# Reading a Binding Site: A Minibinder against Dihydrofolate Reductase

How does a small protein hold a surface that is greasy in the middle and charged around the rim? The oily part rewards snug, water-shedding side chains, while the rim rewards opposite charges and hydrogen bonds. A binder has to satisfy both at once.

The target is dihydrofolate reductase from a Patescibacteria group bacterium. Every structure and every binding outcome here is computed from modelled complexes; none is measured.

Target sequence: MLSFLKKFLPKKQSKIIIIAAIQNDRGIGYQDNLIHHIKKDMQHFVNQTTGHTVVMGRKNWETIPEKFRPFKNRQSIIITRNKNYTAAGALVTHSLEEAIIKASSEKIYIIGGGEIYKQVLAYADTLDLTIINANKPADTFFPEFENKFKVVQSSEEMYDEESHTSYIFTVWEKKK

Starting minibinder, 78 residues: SKKISLKAFWILLADWENKKPSDLEDIFAGVDPGDIEFLENAIKGIESMIKDSDDPKEKKFYELALKTAKKALEKAKQ

Computed backbone of the complex, before any changes:
């Protein structure tokens, strides 16, 4: 497409997808750790994000052992306020807007943590939420979303034998 | 000194298609060698992933992960 013609065509549209696992009260974390570790949810995360851009906060990036940074077959983008931060294998950015502009894939998965989810919700097209039927203590929460999003897909209820916890995979889209 | 988080541990195991068998040593090197509870929970989770798998390559990877976890657990108990 000629550069002159691009001036009059719509810009490339990114799809901003938040992927998260939340319990009944929207709890996601407690004392800097995830509340739930459901193995099939981790497989879901891998299956959904492979081949696409993932955007995360610095704390999440730093939980990945250095030898395994970045997650293979995904562009990694970090959002941090630290202007001097460097990260081999990832793009370091300083705002959500910068991360969206620098994303290389059409689908952009926001993978947390809690502060990043709060920033992103206004920009998200889709929520890919695992809903966990649990009420464990939490101090970090996914933002309120049901007034702005409607569920468009739900899985059957599944059961994690190790944690004795049921869960469903859901997809939510912004209300018109 | 660099402890692997539970999130990172399970994501790396779930991402088995991007892993070589030798990567398992490096993943478990991130686990505190004396953390019996972590290793016992890892064994149970890996056994569950083996049970639930329909892919022979996935199953073979998790069977190797199970052997690695059991070896680490035996060392932790000595």

On the target, L34, M42, F45, V46, I64, P65, F68 and F71 supply the grease. K39, K67, K72 and R74 supply positive charge, and Q43, T63 and N73 offer polar partners. Each mutant below is compared with the baseline, the best design so far. The first baseline is the starting minibinder.

## 1. Mutant at positions 26, 52 and 62

Does the triple mutation D to I at position 26, D to S at position 52 and Y to I at position 62 reduce binding to the target? In the baseline, helix 2's D26 lies on the target's K67 and F68 and forms a salt bridge with K67. Helix 3's D52 pairs with the target's K40, and helix 4's Y62 only grazes Q43.

Prediction: Yes, it reduces it, by a large margin. The baseline stays. The model finds no reliable placement, so new contacts cannot be read. Losing two negative charges that face lysines may contribute.

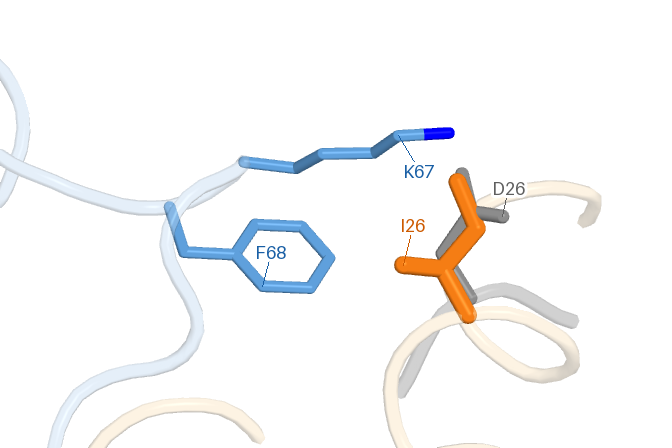
D to I at position 26, near the target's K67 and F68, with the old side chain in gray, the new one in orange and the target's residues in blue. These views use one predicted model apiece and draw its polar contacts as dashes; the description keeps to bonds found in a majority of the models.

## 2. Mutant at positions 7, 10 and 14

Should K to M at position 7, W to Q at position 10 and A to L at position 14 go into the affinity-maturation round? All three sit on helix 1. K7 touches the target's L34, W10 covers K39 and M42, and A14 rests on M42 and Q43.

Prediction: No; together they seem to undermine binding badly. The baseline stays. M7 reaches the target's L34 and M42, and L14 keeps A14's contacts, but Q10 keeps only M42. Elsewhere S5 gains hydrogen bonds to T63, while D15 loses its salt bridge with R74. That lost charge pairing is one plausible cost.

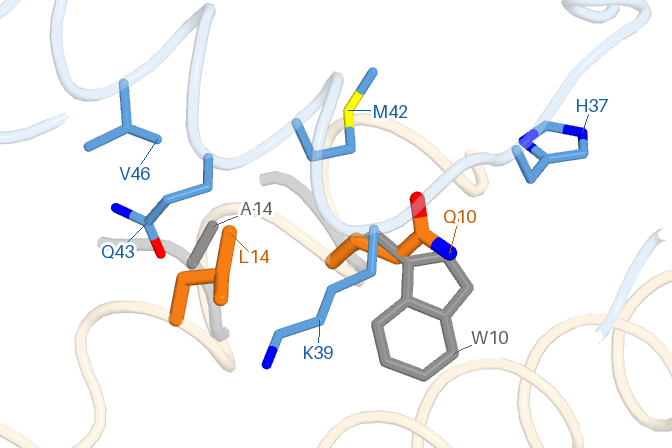
A to L at position 14 and W to Q at position 10, with the target's H37, K39, M42, Q43 and V46.

## 3. Mutant at positions 7, 12, 27 and 45

Sort K to I at position 7, L to V at position 12, I to M at position 27 and G to H at position 45 into one of three bins: stronger binder, weaker binder, or no change. K7 touches the target's L34. L12, also on helix 1, sits against P65, F68 and F71. I27 on helix 2 meets F68, and G45 on helix 3 gives a backbone hydrogen bond to E162.

Prediction: Weaker binder, by a wide margin. The baseline stays. No trustworthy pose emerges, so the contacts explain nothing directly. Valine is smaller than leucine and may fill the greasy site less well.

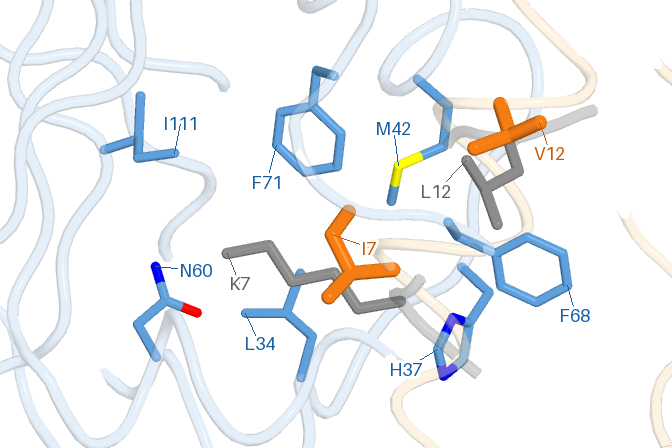
K to I at position 7 and L to V at position 12, with the target's L34, H37, M42, N60, F68, F71 and I111.

## 4. Mutant at positions 5, 6 and 27

Does combining S to L at position 5, L to A at position 6 and I to R at position 27 reduce binding to the target? S5, in the loop before helix 1, contacts the target's T63. L6, at the start of that helix, leans on H37, and I27 on helix 2 covers F68.

Prediction: Yes, it reduces it severely. The baseline stays. Again the model commits to no pose. A charged arginine is a poor replacement for isoleucine beside an aromatic ring like F68, which may be part of the cost.

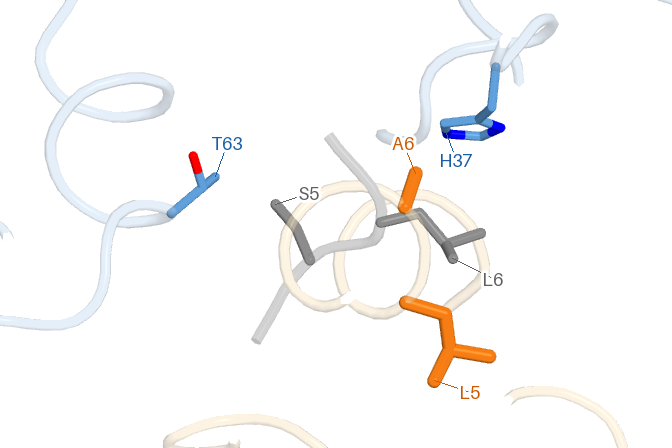
L to A at position 6 and S to L at position 5, laid onto the earlier design's pose, with the target's H37 and T63.

## 5. Mutant at positions 6, 8, 14 and 19

Should L to N at position 6, A to L at position 8, A to Q at position 14 and K to Y at position 19 go into the affinity-maturation round? On helix 1, L6 leans on the target's H37, A8 lightly brushes T63, I64 and P65, and A14 rests on M42 and Q43. K19, in the loop after the helix, covers F68.

Prediction: No; the set seems to undermine binding heavily. The baseline stays. With no dependable pose, the four cannot be separated. Two of them put polar amides where smaller or greasier side chains sat, a possible cost.

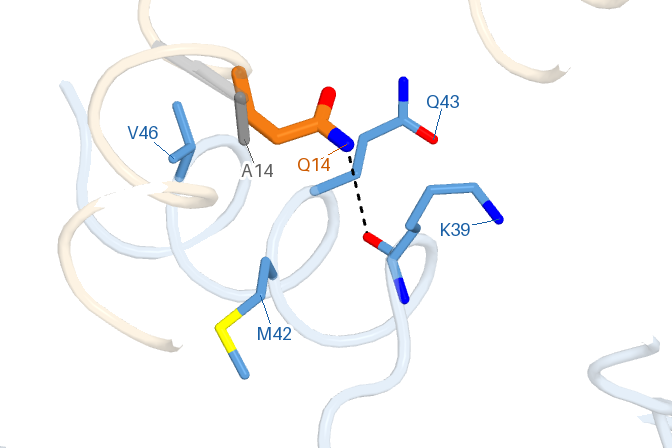
A to Q at position 14, with the target's K39, M42, Q43 and V46.

## 6. Mutant at positions 7, 18, 19 and 51

Sort K to F at position 7, N to D at position 18, K to Y at position 19 and K to R at position 51 into the same three bins: stronger, weaker, or no change. K7 touches the target's L34. N18, near the end of helix 1, contacts K72 and hydrogen-bonds N73. K19 covers F68, and K51 on helix 3 forms a salt bridge with E161.

Prediction: Stronger binder. All four mutations are carried into the new baseline. F7 now meets the target's L34, F45 and F71. D18 keeps its contacts and adds a backbone hydrogen bond to K72, Y19 covers F68 and K72, and R51 pairs with E162 instead. S5 also gains hydrogen bonds to T63, though W10 loses K39. An aromatic ring likely suits the greasy surroundings of position 7 better than a lysine.

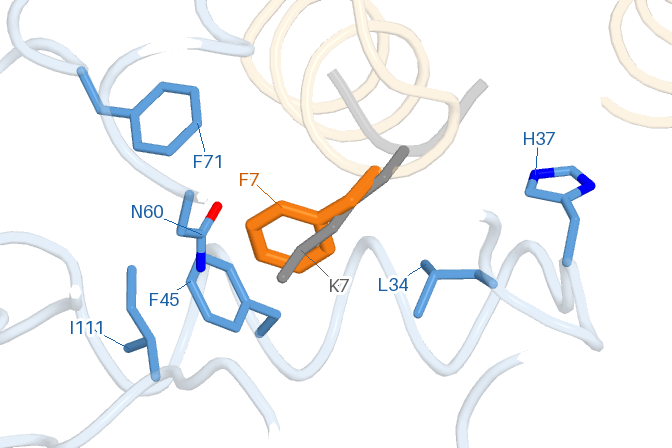
K to F at position 7, with the target's L34, H37, F45, N60, F71 and I111.

## 7. Mutant at positions 6, 27, 44 and 53

Does adding L to Y at position 6, I to M at position 27, K to E at position 44 and S to I at position 53 reduce binding to the target? L6 now only brushes the target's L34, I27 covers F68, K44 on helix 3 comes lightly near E162, and S53, in a loop, has no steady contact.

Prediction: Yes, it reduces it greatly. The baseline stays. No reliable pose survives to inspect. Glutamate at position 44 would bring negative charge near the target's own E162, a possible source of repulsion.

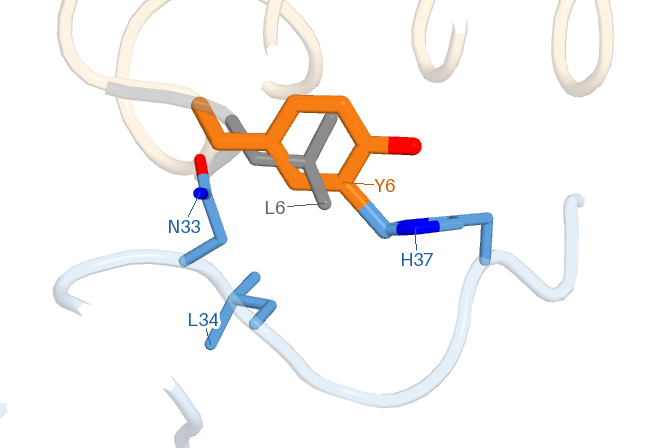
L to Y at position 6, with the target's N33, L34 and H37.

## 8. Mutant at positions 4, 14 and 49

Should I to M at position 4, A to L at position 14 and M to F at position 49 go into the affinity-maturation round? I4, in the first loop, covers the target's P65. A14 on helix 1 touches M42, and M49 on helix 3 lies on K39.

Prediction: Yes; together they seem to boost binding. All three join the new baseline. M4 keeps P65, L14 spans the target's M42, Q43 and V46, and F49 covers K39 and Q43. Some neighbors give ground: F7 loses F71, and I11 loses M42. The larger side chains at 14 and 49 probably cover more of the surface.

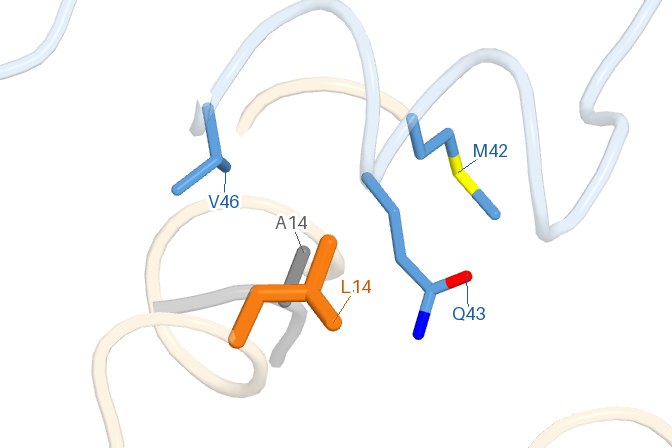
A to L at position 14, with the target's M42, Q43 and V46.

## 9. Mutant at positions 2, 7 and 19

Sort K to H at position 2, F to Y at position 7 and Y to F at position 19: stronger binder, weaker binder, or no change? K2, near the chain's start, barely reaches the target's E62. F7 sits on L34 and F45, and Y19 covers F68 and K72.

Prediction: Weaker binder, by a large margin. The baseline stays. H2 gains a hydrogen bond to the target's E62 and Y7 keeps both partners, but F19 loses K72 and A8 loses F71. These changes look too small to explain the drop. Tyrosine's polar hydroxyl in a greasy spot may matter.

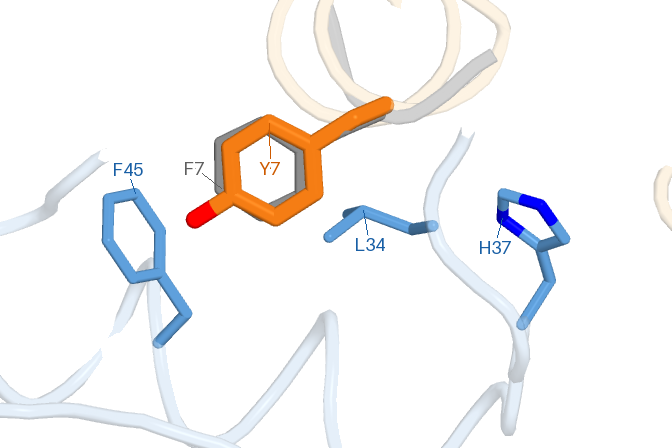
F to Y at position 7, with the target's L34, H37 and F45.

## 10. Mutant at positions 2, 10 and 20

Does the set K to P at position 2, W to Q at position 10 and K to E at position 20 reduce binding to the target? K2 barely reaches the target's E62, W10 covers M42, and K20, in the loop after helix 1, touches nothing steadily.

Prediction: Yes, it reduces it plainly. The baseline stays. P2 settles on the target's E62, Q10 still touches M42, and E20 remains free. F7 and I11 gain M42, while S48 loses its hydrogen bond to K39. Glutamine is smaller and more polar than tryptophan, so it probably buries less grease.

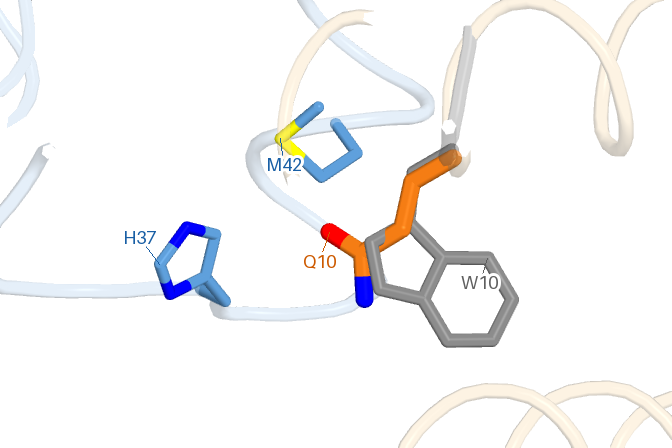
W to Q at position 10, with the target's H37 and M42.

## 11. Mutant at positions 3, 7 and 52

Should K to Y at position 3, F to L at position 7 and D to N at position 52 go into the affinity-maturation round? K3 grazes the target's T63, F7 sits on L34 and F45, and D52 now forms a salt bridge with K39.

Prediction: No; they seem to undermine binding clearly. The baseline stays. Y3 still only grazes T63, L7 keeps F45 but not L34, and N52 has no steady contact. L6 picks up L34 and M42, while L12 loses F71. Asparagine carries no charge to pair with the target's lysine, a likely part of the loss.

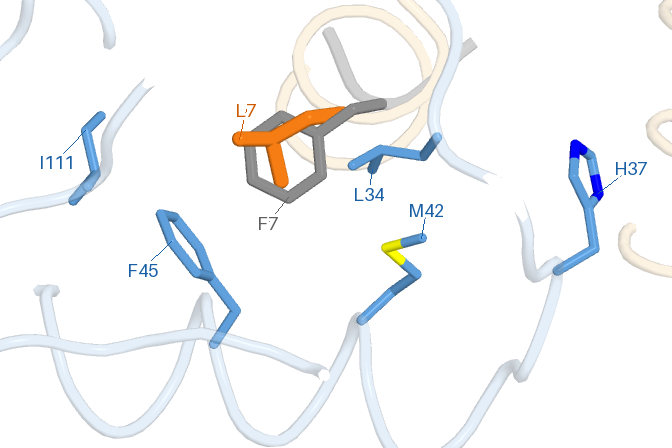
F to L at position 7, with the target's L34, H37, M42, F45 and I111.

## 12. Mutant at positions 2, 3 and 12

Sort K to E at position 2, K to W at position 3 and L to M at position 12 into a bin: stronger, weaker, or no change. K2 and K3 make only light contact with the target's E62 and T63 respectively. L12 sits against F68 and F71.

Prediction: Weaker binder, by a large margin. The baseline stays. The whole binder shifts. W3 covers the target's N33, L34 and H37 and adds a backbone hydrogen bond to N33, E2 barely touches N33, and M12 keeps only F68. S5 loses its hydrogen bonds to T63, so the new aromatic contacts may come at the expense of older ones.

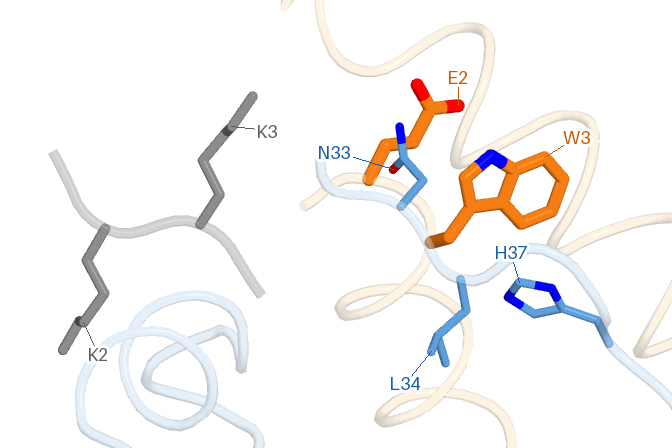
K to W at position 3 and K to E at position 2, with the old binder laid onto the new pose and the target's N33, L34 and H37.

## 13. Mutant at positions 24, 30 and 74

Does the trio L to I at position 24, G to E at position 30 and E to K at position 74 reduce binding to the target? The first two sit on helix 2 and the third on helix 4. None has a steady contact with the target.

Prediction: No, it increases it. All three mutations enter the new baseline. E30 now rests on the target's P65, while I24 and K74 still touch nothing steadily. That single contact hardly explains the gain, and the cause stays open.

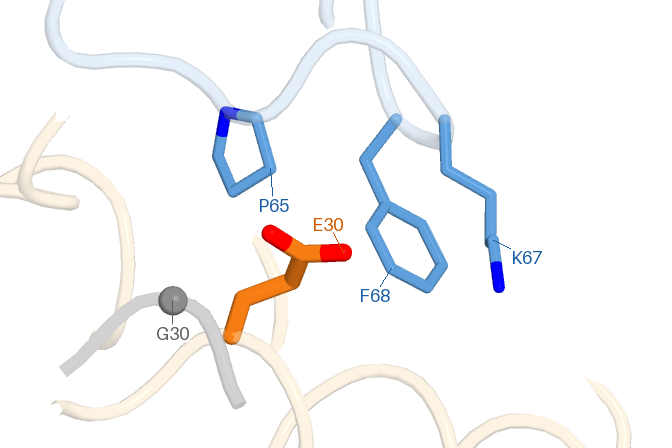
G to E at position 30, with the target's P65, K67 and F68.

## 14. Mutant at positions 11, 49 and 52

Should I to V at position 11, F to Y at position 49 and D to N at position 52 go into the affinity-maturation round? I11 on helix 1 meets the target's F45, V46 and F71. F49 covers K39 and Q43, and D52 forms a salt bridge with K39.

Prediction: Optional; binding seems unaffected. The baseline stays. V11 loses V46, and N52 touches K39 without the salt bridge. Y49 keeps its partners and adds contact and a hydrogen bond with the target's H37. Gains and losses may roughly cancel.

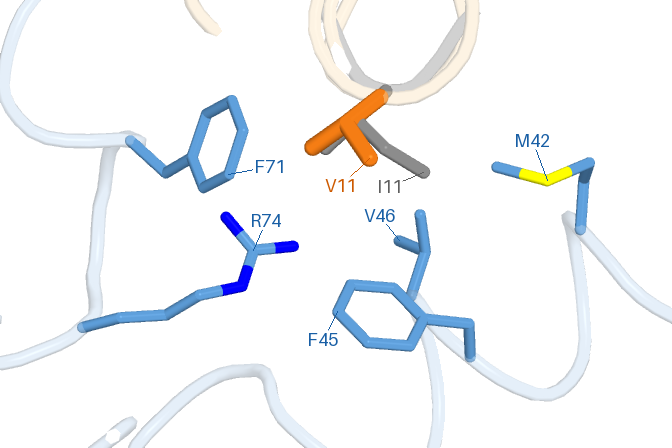
I to V at position 11, with the target's M42, F45, V46, F71 and R74.

## 15. Mutant at positions 14, 44 and 49

Sort L to R at position 14, K to R at position 44 and F to W at position 49: stronger binder, weaker binder, or no change? L14 spans the target's M42, Q43 and V46, K44 barely reaches E162, and F49 covers K39 and Q43.

Prediction: Weaker binder, by a large margin. The baseline stays. R14 hydrogen-bonds the target's Q43 and keeps V46 but loses M42. R44 still barely reaches E162, and W49 loses Q43. A charged arginine likely fits this partly greasy patch less well than leucine.

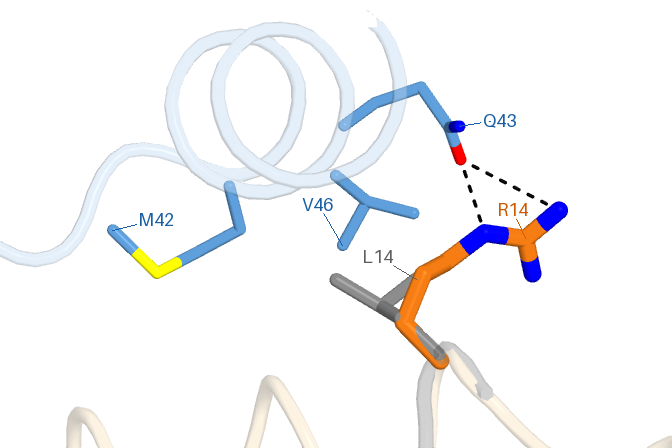
L to R at position 14, with the target's M42, Q43 and V46.

## The final design

The best design overall is mutant 13, which also carries the mutations from mutants 6 and 8. It is predicted to bind far better than the starting minibinder.

Final sequence: SKKMSLFAFWILLLDWEDYKPSDIEDIFAEVDPGDIEFLENAIKGIESFIRDSDDPKEKKFYELALKTAKKALKKAKQ

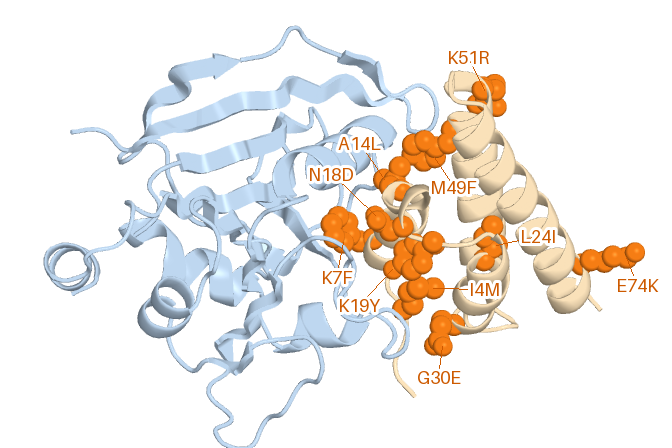
The whole final complex, with the target in pale blue, the binder in pale orange and the side chains that differ from the start as orange spheres.

## What this target wants from a binder

The predictions favor a greasy face on helix 1. Phenylalanine at position 7 arrives with a gain, while mutants with M, I, Y or L there all lose. Keep W10 and L12: both W10Q mutants and both mutants altering L12 fall. L6 and I27 also look worth keeping, since every mutant changing them does far worse. Valine at 11 seems tolerable. Leucine at 14 appears in one losing and one winning mutant, whereas those with Q or R there lose.

Around the rim, the predictions favor acids facing the target's positive charges: D15 toward R74, D18 near K72, D26 near K67 and D52 toward K39. The charge at 52 seems helpful but not essential, because one mutant with N there holds steady. S5 suits T63 through hydrogen bonds. At 49, phenylalanine or tyrosine looks acceptable.

Avoid putting polar or charged side chains into the greasy center, and be wary of new contacts that shift the whole binder. Because mutations were always tested in groups, these remain leads, not proofs about single residues.